# Replacements in a minibinder for methylated-DNA--[protein]-cysteine S-methyltransferase

The target is methylated-DNA--[protein]-cysteine S-methyltransferase from a Nitrososphaeria archaeon, or possibly one domain of it.

Target sequence: MKYCFFETPFKVLLGYIWSEKGLREMCFYENLEDFKKYVREEYPEAVEGRLVELEEQLERYFKGECRCIDFPLNIYGTIFQKSVWSIVRKIPYGEVRSYKWVAEQLGKPRYSRAVGRALASNPVVLVIPCHRVIRSDGSLGGYGGRVWLKEELIKFEKKFTENLRFKQAKQL

Starting binder sequence: SNEFEEMTKRQQITYARGEIAELTGDDSAKNYDPKEIARKVKELAKTRPELLERYKSFLKKYL

Folding the sequences together gives this model.
Amino acid sequence: MKYCFFETPFKVLLGYIWSEKGLREMCFYENLEDFKKYVREEYPEAVEGRLVELEEQLERYFKGECRCIDFPLNIYGTIFQKSVWSIVRKIPYGEVRSYKWVAEQLGKPRYSRAVGRALASNPVVLVIPCHRVIRSDGSLGGYGGRVWLKEELIKFEKKFTENLRFKQAKQL
Amino acid sequence: SNEFEEMTKRQQITYARGEIAELTGDDSAKNYDPKEIARKVKELAKTRPELLERYKSFLKKYL
């Protein structure tokens, strides 16, 4: 296992942990000391490294270049959690969907609360863009105690969605 | 294969809270400590025997 971090423009950092099999975890931390403490406790054999491909995608994302952050995953989850995360991973940059919409995509229209629980367990923020899932009434729902950051990420992506529309890329 | 046994303690707790909530519909499962998880898994295993094998080491440790 290896680990690294990325400083964001939102006064939090991303800490990420990976192996040759893929990305295991990526989460927000208030500071580097908190992330390094987590790594020492949960991955005591992990060493600091660089993941250049992911770092480049994170740089583009935070520059407003409107890219999906796409990287091979090696994550744990129940069958239901993995199904939810797979659907949510397809939500386009700058768009939002409801928990109800996600449940409907699963063929389980009454499972909106269960979808919310699965998204609260997301091991890899941004790659699985759970910040793009909100309540049907337009209210945000949760984001690991950082609802302010969920709001900022949605606003950030919406601000730069105009740049995608001026490129000749068409979406179906 | 039993990927649960490959998880860290924190990952096992998070996974188990999620699976219990899925099986019961009980949102309070997100706050269960390891002993509560073990007790609830043992209860659920009465109708879902596959849980005994998945959680084998966890049940040994906390029960």
């Amino acid at each position: 296992m290896k680990y690294c971090f990325f400083e964001t423009p939102f006064k939090v950092l991303l800490g990420y942990i990976w192996s040759e099999k893929g990305l295991r975890e990526m989460c927000f931390y208030e500071n580097l000391e908190d992330f390094k403490k987590y790594v020492r406790e949960e991955y005591p054999e992990a060493v600091e490294g660089r993941l250049v491909e992911l770092e480049e995608q994170l740089e583009r994302y935070f520059k407003g270049e409107c890219r999906c952050i796409d990287f091979p995953l090696n994550i744990y989850g129940t069958i239901f959690q993995k199904s939810v995360w797979s659907i949510v991973r397809k939500i386009p940059y700058g768009e939002v969907r409801s928990y109800k919409w996600v449940a409907e995509q699963l063929g389980k229209p009454r499972y909106s609360r269960a979808v919310g629980r699965a998204l609260a367990s997301n091991p890899v923020v941004l790659v699985i863009p759970c910040h793009r899932v909100i309540r049907s009434d337009g209210s945000l729902g949760g984001y690991g105690g950082r609802v302010w950051l969920k709001e900022e990420l949605i606003k950030f992506e919406k601000k730069f969605t105009e740049n995608l529309r001026f490129k000749q890329a068409k979406q179906l | 294969s039993n990927e649960f046994e490959e998880m860290t303690k924190r990952q096992q707790i998070t996974y188990a809270r999620g699976e219990i909530a899925e099986l019961t519909g009980d949102d309070s499962a997100k706050n269960y400590d390891p002993k509560e998880i073990a007790r609830k898994v043992k209860e659920l295993a009465k109708t879902r025997p596959e849980l005994l094998e998945r959680y084998k080491s966890f049940l040994k440790k906390y029960l």

All structures and outcomes below are computed predictions, and none has been verified by measurement.

1. What does Gln11Glu/Tyr15Glu, in the binder's first helix, do to the starting design? It is predicted to diminish binding greatly. Gln11 hydrogen-bonds to the target's Glu25 and Tyr43 and rests on its Tyr76, while Tyr15 lies against target Gly77 and Thr78. The variant has no reliable placement. A negative charge near Glu25 and the loss of a ring are both plausible causes. The starting sequence remains the working design.

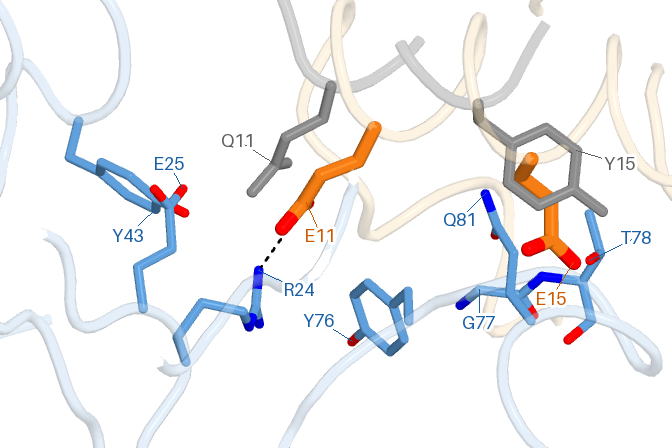
Gln11Glu/Tyr15Glu near target Glu25, Tyr43, Tyr76, Gly77 and Thr78, with old side chains in gray, new ones in orange and target residues in blue. The close-ups each come from a single predicted structure, whose polar contacts are dashed; a bond that most other predictions lack is treated as absent in the text.

2. How does Lys9Gln/Thr14Asp, in the same helix, fare? It comes out far behind in the prediction and cannot be positioned with confidence. Lys9 only grazes the target's Glu42, and Thr14 its Ser121, so these contacts hardly explain the drop. The added net negative charge might suit the acidic surface nearby poorly.

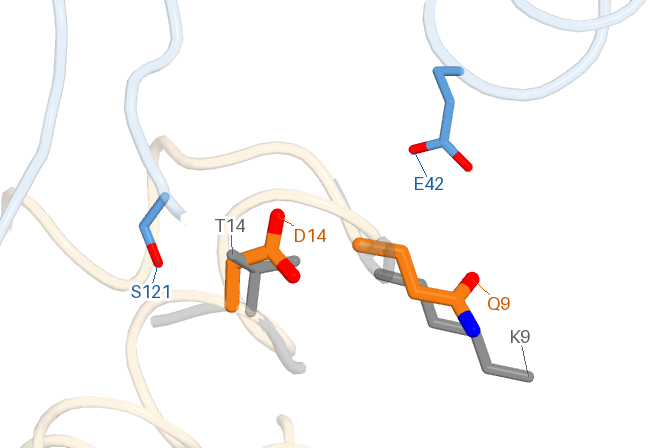
Lys9Gln/Thr14Asp with target Glu42 and Ser121.

3. What follows from Thr8Glu, in the loop before the first helix? The variant is far inferior by the score. Thr8 hydrogen-bonds to the target's Glu42 and sits against it, whereas the variant's binding mode is uncertain. Glutamate probably trades a hydroxyl that can donate a hydrogen bond for a charge that repels Glu42.

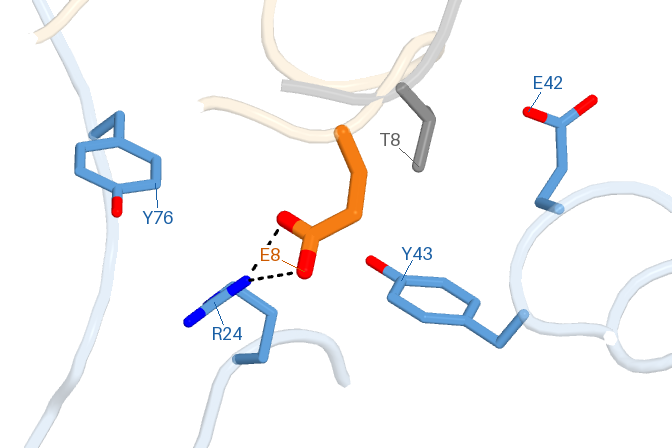
Thr8Glu with target Arg24, Glu42, Tyr43 and Tyr76.

4. What is the effect of Tyr15His? The binder is predicted to bind much more weakly, with no dependable pose. Tyrosine covers the target's loop at Gly77 and Thr78, where glycine's lack of a side chain leaves room for a flat ring. Histidine, smaller and more polar, may cover that surface less well.

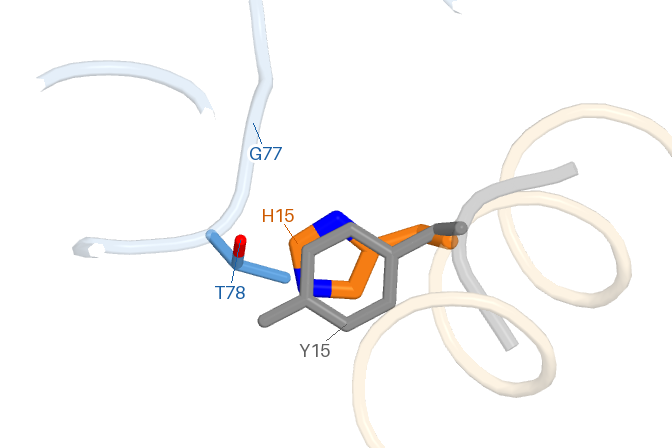
Tyr15His with target Gly77 and Thr78.

5. Where does Thr8Asp/Tyr15Phe stand against the working design? It falls far behind in the prediction, and its position on the target is unresolved. Aspartate, like glutamate, could repel the target's Glu42. Phenylalanine keeps the ring that meets target Gly77 and Thr78 but lacks the hydroxyl. Since both change together, the result does not show whether that hydroxyl matters.

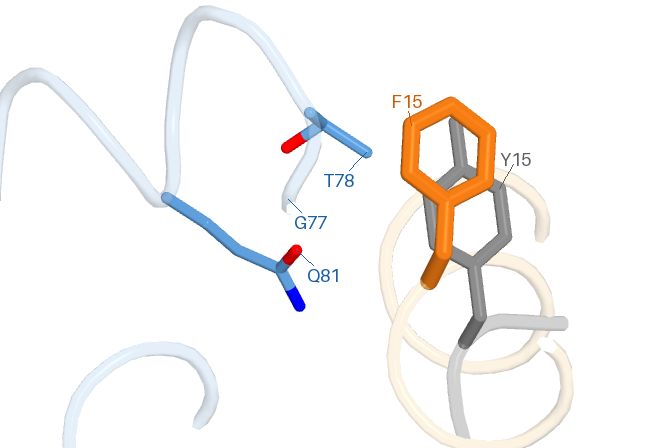
Tyr15Phe with target Gly77, Thr78 and Gln81.

6. What happens with Arg10Phe, early in the first helix? This replacement is predicted to diminish binding sharply. Arg10 lies along the target's Tyr38 and Glu42, and no trustworthy arrangement emerges without it. A flexible, positive side chain plausibly suits a tyrosine and an acid better than a rigid, neutral ring does.

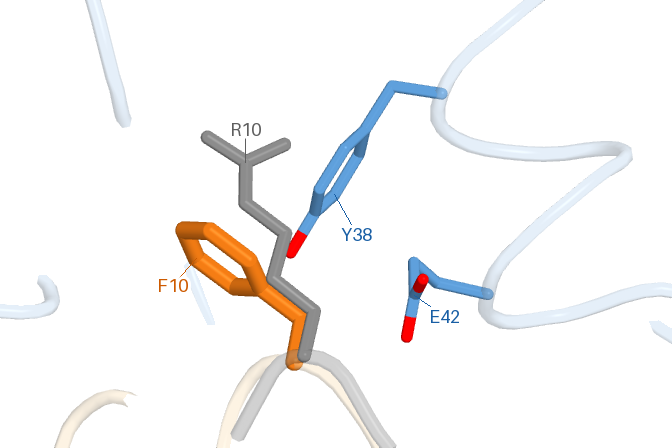
Arg10Phe with target Tyr38 and Glu42.

7. And Arg10Trp/Gly25Asp, which also alters the loop after that helix? The variant is inferior by the score, though less severely than Arg10Phe, and its placement is again doubtful. The arginine beside target Tyr38 and Glu42 is gone, as is the glycine that makes a backbone hydrogen bond to target Arg113. Aspartate might attract Arg113 or strain the loop, but the two replacements cannot be judged separately.

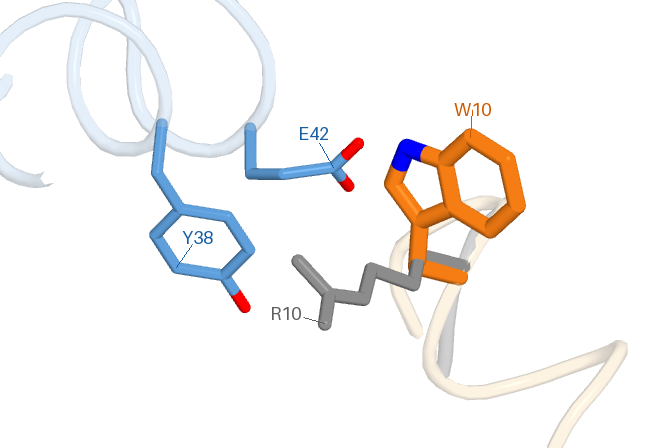
Arg10Trp with target Tyr38 and Glu42, the variant laid onto the earlier design's pose.

8. How does the binder respond to Tyr15Ala? It is predicted to bind far more weakly, and the model cannot settle on a complex. A methyl group offers little of the surface that tyrosine lays over target Gly77 and Thr78. Together with the histidine result, this suggests that the position needs a large ring.

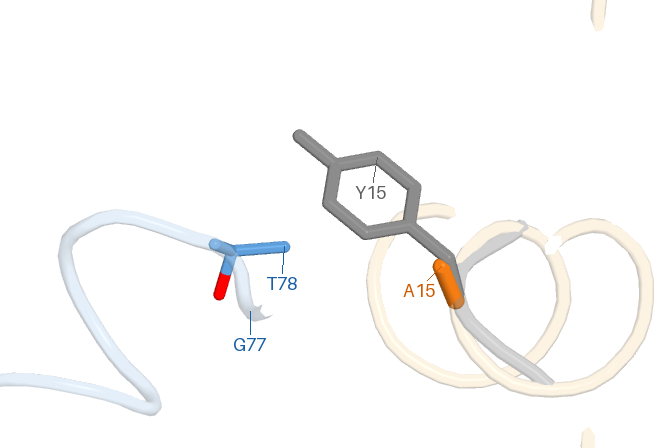
Tyr15Ala with target Gly77 and Thr78, the variant laid onto the earlier design's pose.

9. What does Ala21Gly, late in the first helix, change? The variant comes out about level in the prediction. Ala21 sits against the target's Arg117 and makes a backbone hydrogen bond to it, while glycine only brushes that residue. The contact seems to contribute little, and the working design keeps its alanine.

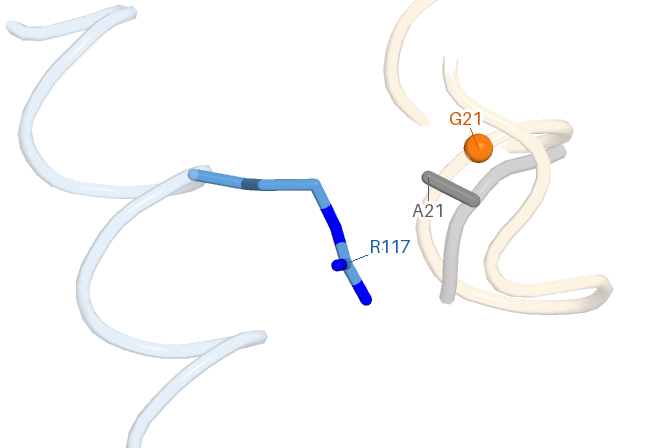
Ala21Gly with target Arg117.

10. What comes of Glu3Gly/Gln11Tyr? The pair is far inferior by the score, with no credible pose. Glu3, in the binder's opening loop, rests on target Tyr76 and forms a salt bridge with target Lys82, and glycine can do neither. Tyrosine may also be too bulky for Gln11's place among target Glu25, Tyr43 and Tyr76. Either replacement could be responsible.

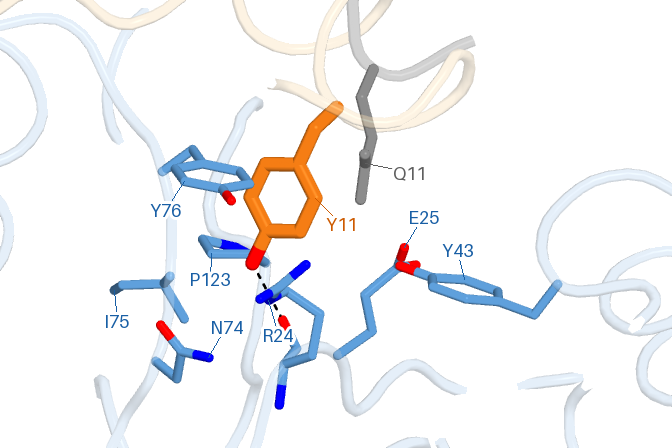
Gln11Tyr with nearby target residues, including Glu25, Tyr43 and Tyr76.

11. How does Lys30Tyr, in the second helix, compare? It is predicted to boost binding. Lys30 has no lasting contact with the target, whereas Tyr30 lies against the target's Arg117. An aromatic face can interact favorably with arginine's flat, charged end, and removing lysine may also ease repulsion. This variant becomes the working design.

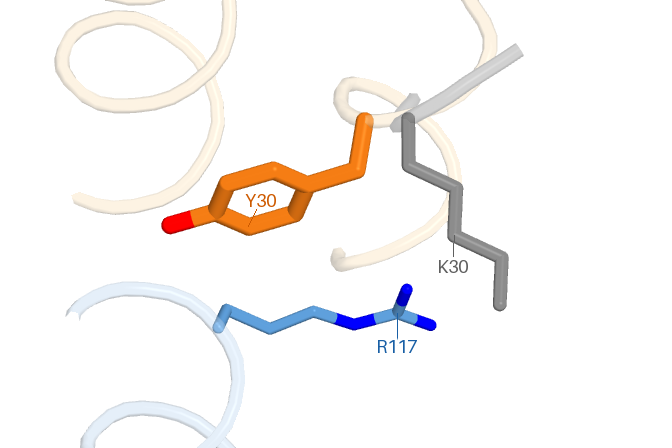
Lys30Tyr with target Arg117.

12. What about Arg54Lys, in the fourth helix? Predicted binding is essentially unchanged. Neither side chain makes persistent contact with the target, and the positive charge is preserved. The working design stays as it is.

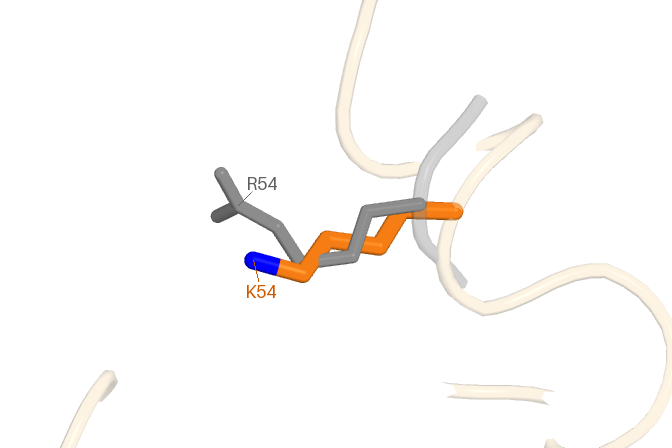
Arg54Lys, with no target residue close enough to be drawn.

13. What does Tyr30Leu do? The variant comes out far behind in the prediction. Tyr30 rests on the target's Arg117, but with leucine the whole pose becomes uncertain. Hydrophobic bulk alone appears insufficient, which fits a role for the ring. The contacts do not explain why leucine costs so much when the original lysine allowed a defined complex.

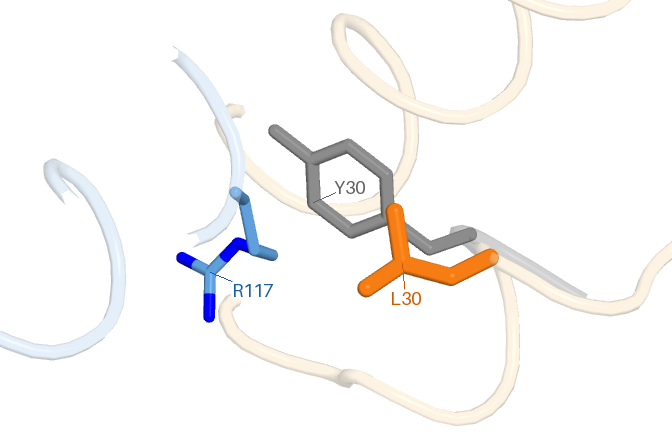
Tyr30Leu with target Arg117.

14. What is the result of Gln11Lys/Arg54Lys? The variant is superior by the score. Gln11's hydrogen bonds to target Glu25 and Tyr43 give way to Lys11's salt bridge with Glu25 and hydrogen bond to target Tyr38. Elsewhere, the binder's Glu6 loses a hydrogen bond to target Tyr76, its Thr8 stops resting on target Tyr43, and its Asp27 stops packing against target Arg113. Lys54 still has no regular target contact, and Arg54Lys alone makes little difference, so the gain probably comes from Lys11's complementary charge. Both replacements enter the working design.

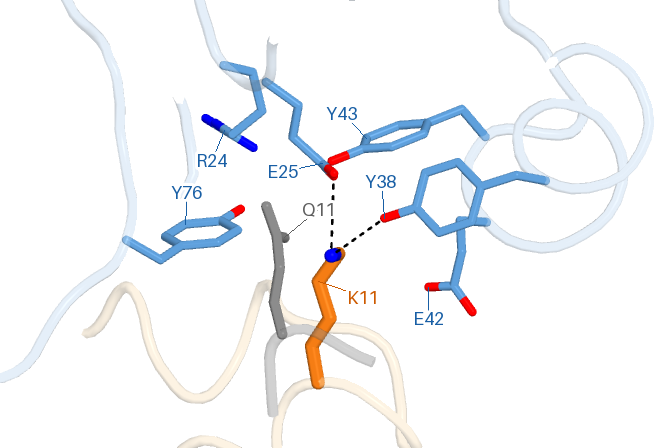
Gln11Lys with target Arg24, Glu25, Tyr38, Glu42, Tyr43 and Tyr76.

15. How does Glu19Asp, in the first helix, turn out? It is predicted to bind much more weakly. Both acids lie against the target's Thr78, so the local contact does not explain the result. However, the binder's Asp27 loses its salt bridge with target Arg117. The shorter side chain, which is also less favorable in helices, may shift how the binder sits.

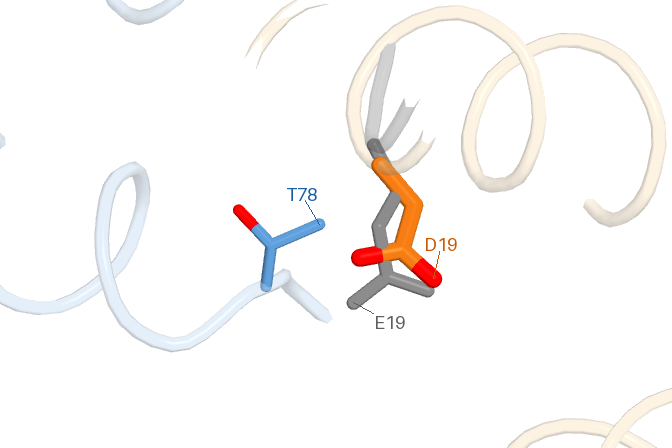
Glu19Asp with target Thr78.

16. What is the consequence of Asp27Ala, in the second helix? It is predicted to diminish binding. Asp27 forms salt bridges with the target's Arg113 and Arg117, while alanine only skims Arg117. The binder's Lys11 gains a contact with target Tyr43, but that apparently does not make up for leaving the arginines without their acidic partner.

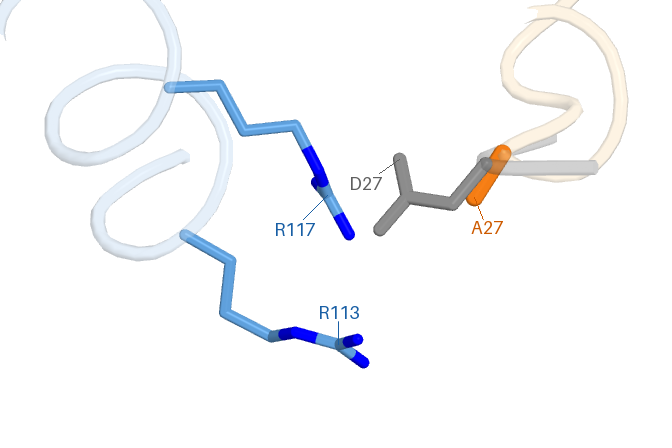
Asp27Ala with target Arg113 and Arg117.

17. How does Glu3Leu/Tyr30Gln perform? It is far inferior by the score and has no convincing placement. In the working design, Glu3 rests on target Tyr76, hydrogen-bonds to the backbone of target Gly77 and pairs with target Lys82. Leucine cannot make those polar interactions, and glutamine offers no ring to target Arg117. The share due to each replacement is unknown.

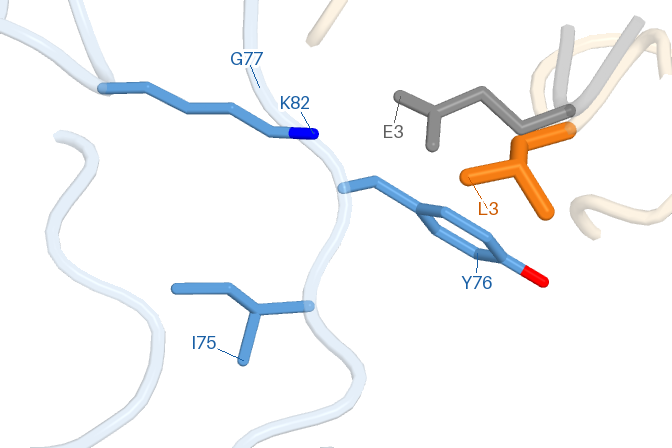
Glu3Leu with target Ile75, Tyr76, Gly77 and Lys82.

18. What does Gly18Ala, within the first helix, bring? The variant comes out ahead in the prediction. Gly18 has no consistent target contact, while alanine lightly meets the target's Thr78 and Gln81. So faint a contact may not explain the gain, and alanine's greater preference for helices could help by steadying the binder. This replacement is carried forward.

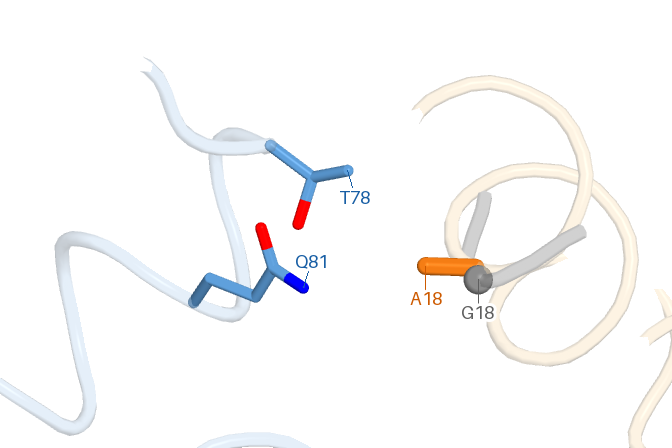
Gly18Ala with target Thr78 and Gln81.

The best design overall carries Gln11Lys/Gly18Ala/Lys30Tyr/Arg54Lys. It is far superior to the start by the score, and its interface is predicted with confidence.

Final binder sequence: SNEFEEMTKRKQITYARAEIAELTGDDSAYNYDPKEIARKVKELAKTRPELLEKYKSFLKKYL

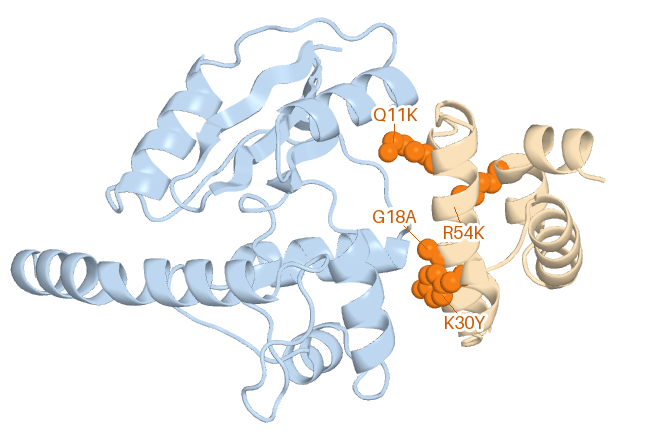
The whole final complex, with the target in pale blue, the binder in pale orange and side chains that differ from the start as orange spheres.

The predictions favor a binder that matches the target's charged patches and covers the loop between them. At the target's acidic patch, they favor lysine at binder position 11, paired with Glu25 and hydrogen-bonded to Tyr38, and threonine at position 8, hydrogen-bonded to Glu42. At the target's Arg113 and Arg117, they favor an acid at binder position 27 and an aromatic ring, here tyrosine, at position 30.

Along the target's Tyr76 to Lys82, the favored design places Tyr15 on Gly77 and Thr78, Met7 on Tyr76, Glu3 against Tyr76 and Lys82, and Glu22 against Thr78 and Phe80. Glu3 is only changed alongside other residues, and Met7 and Glu22 are never changed, so their individual importance is uncertain. The predictions also prefer alanine to glycine at binder position 18 and glutamate to aspartate at 19, while Ala21Gly and Arg54Lys matter little.

They weigh against an acid at binder position 8, an aromatic in place of Arg10, a smaller side chain at 15, and loss of the charge at 27 or the ring at 30.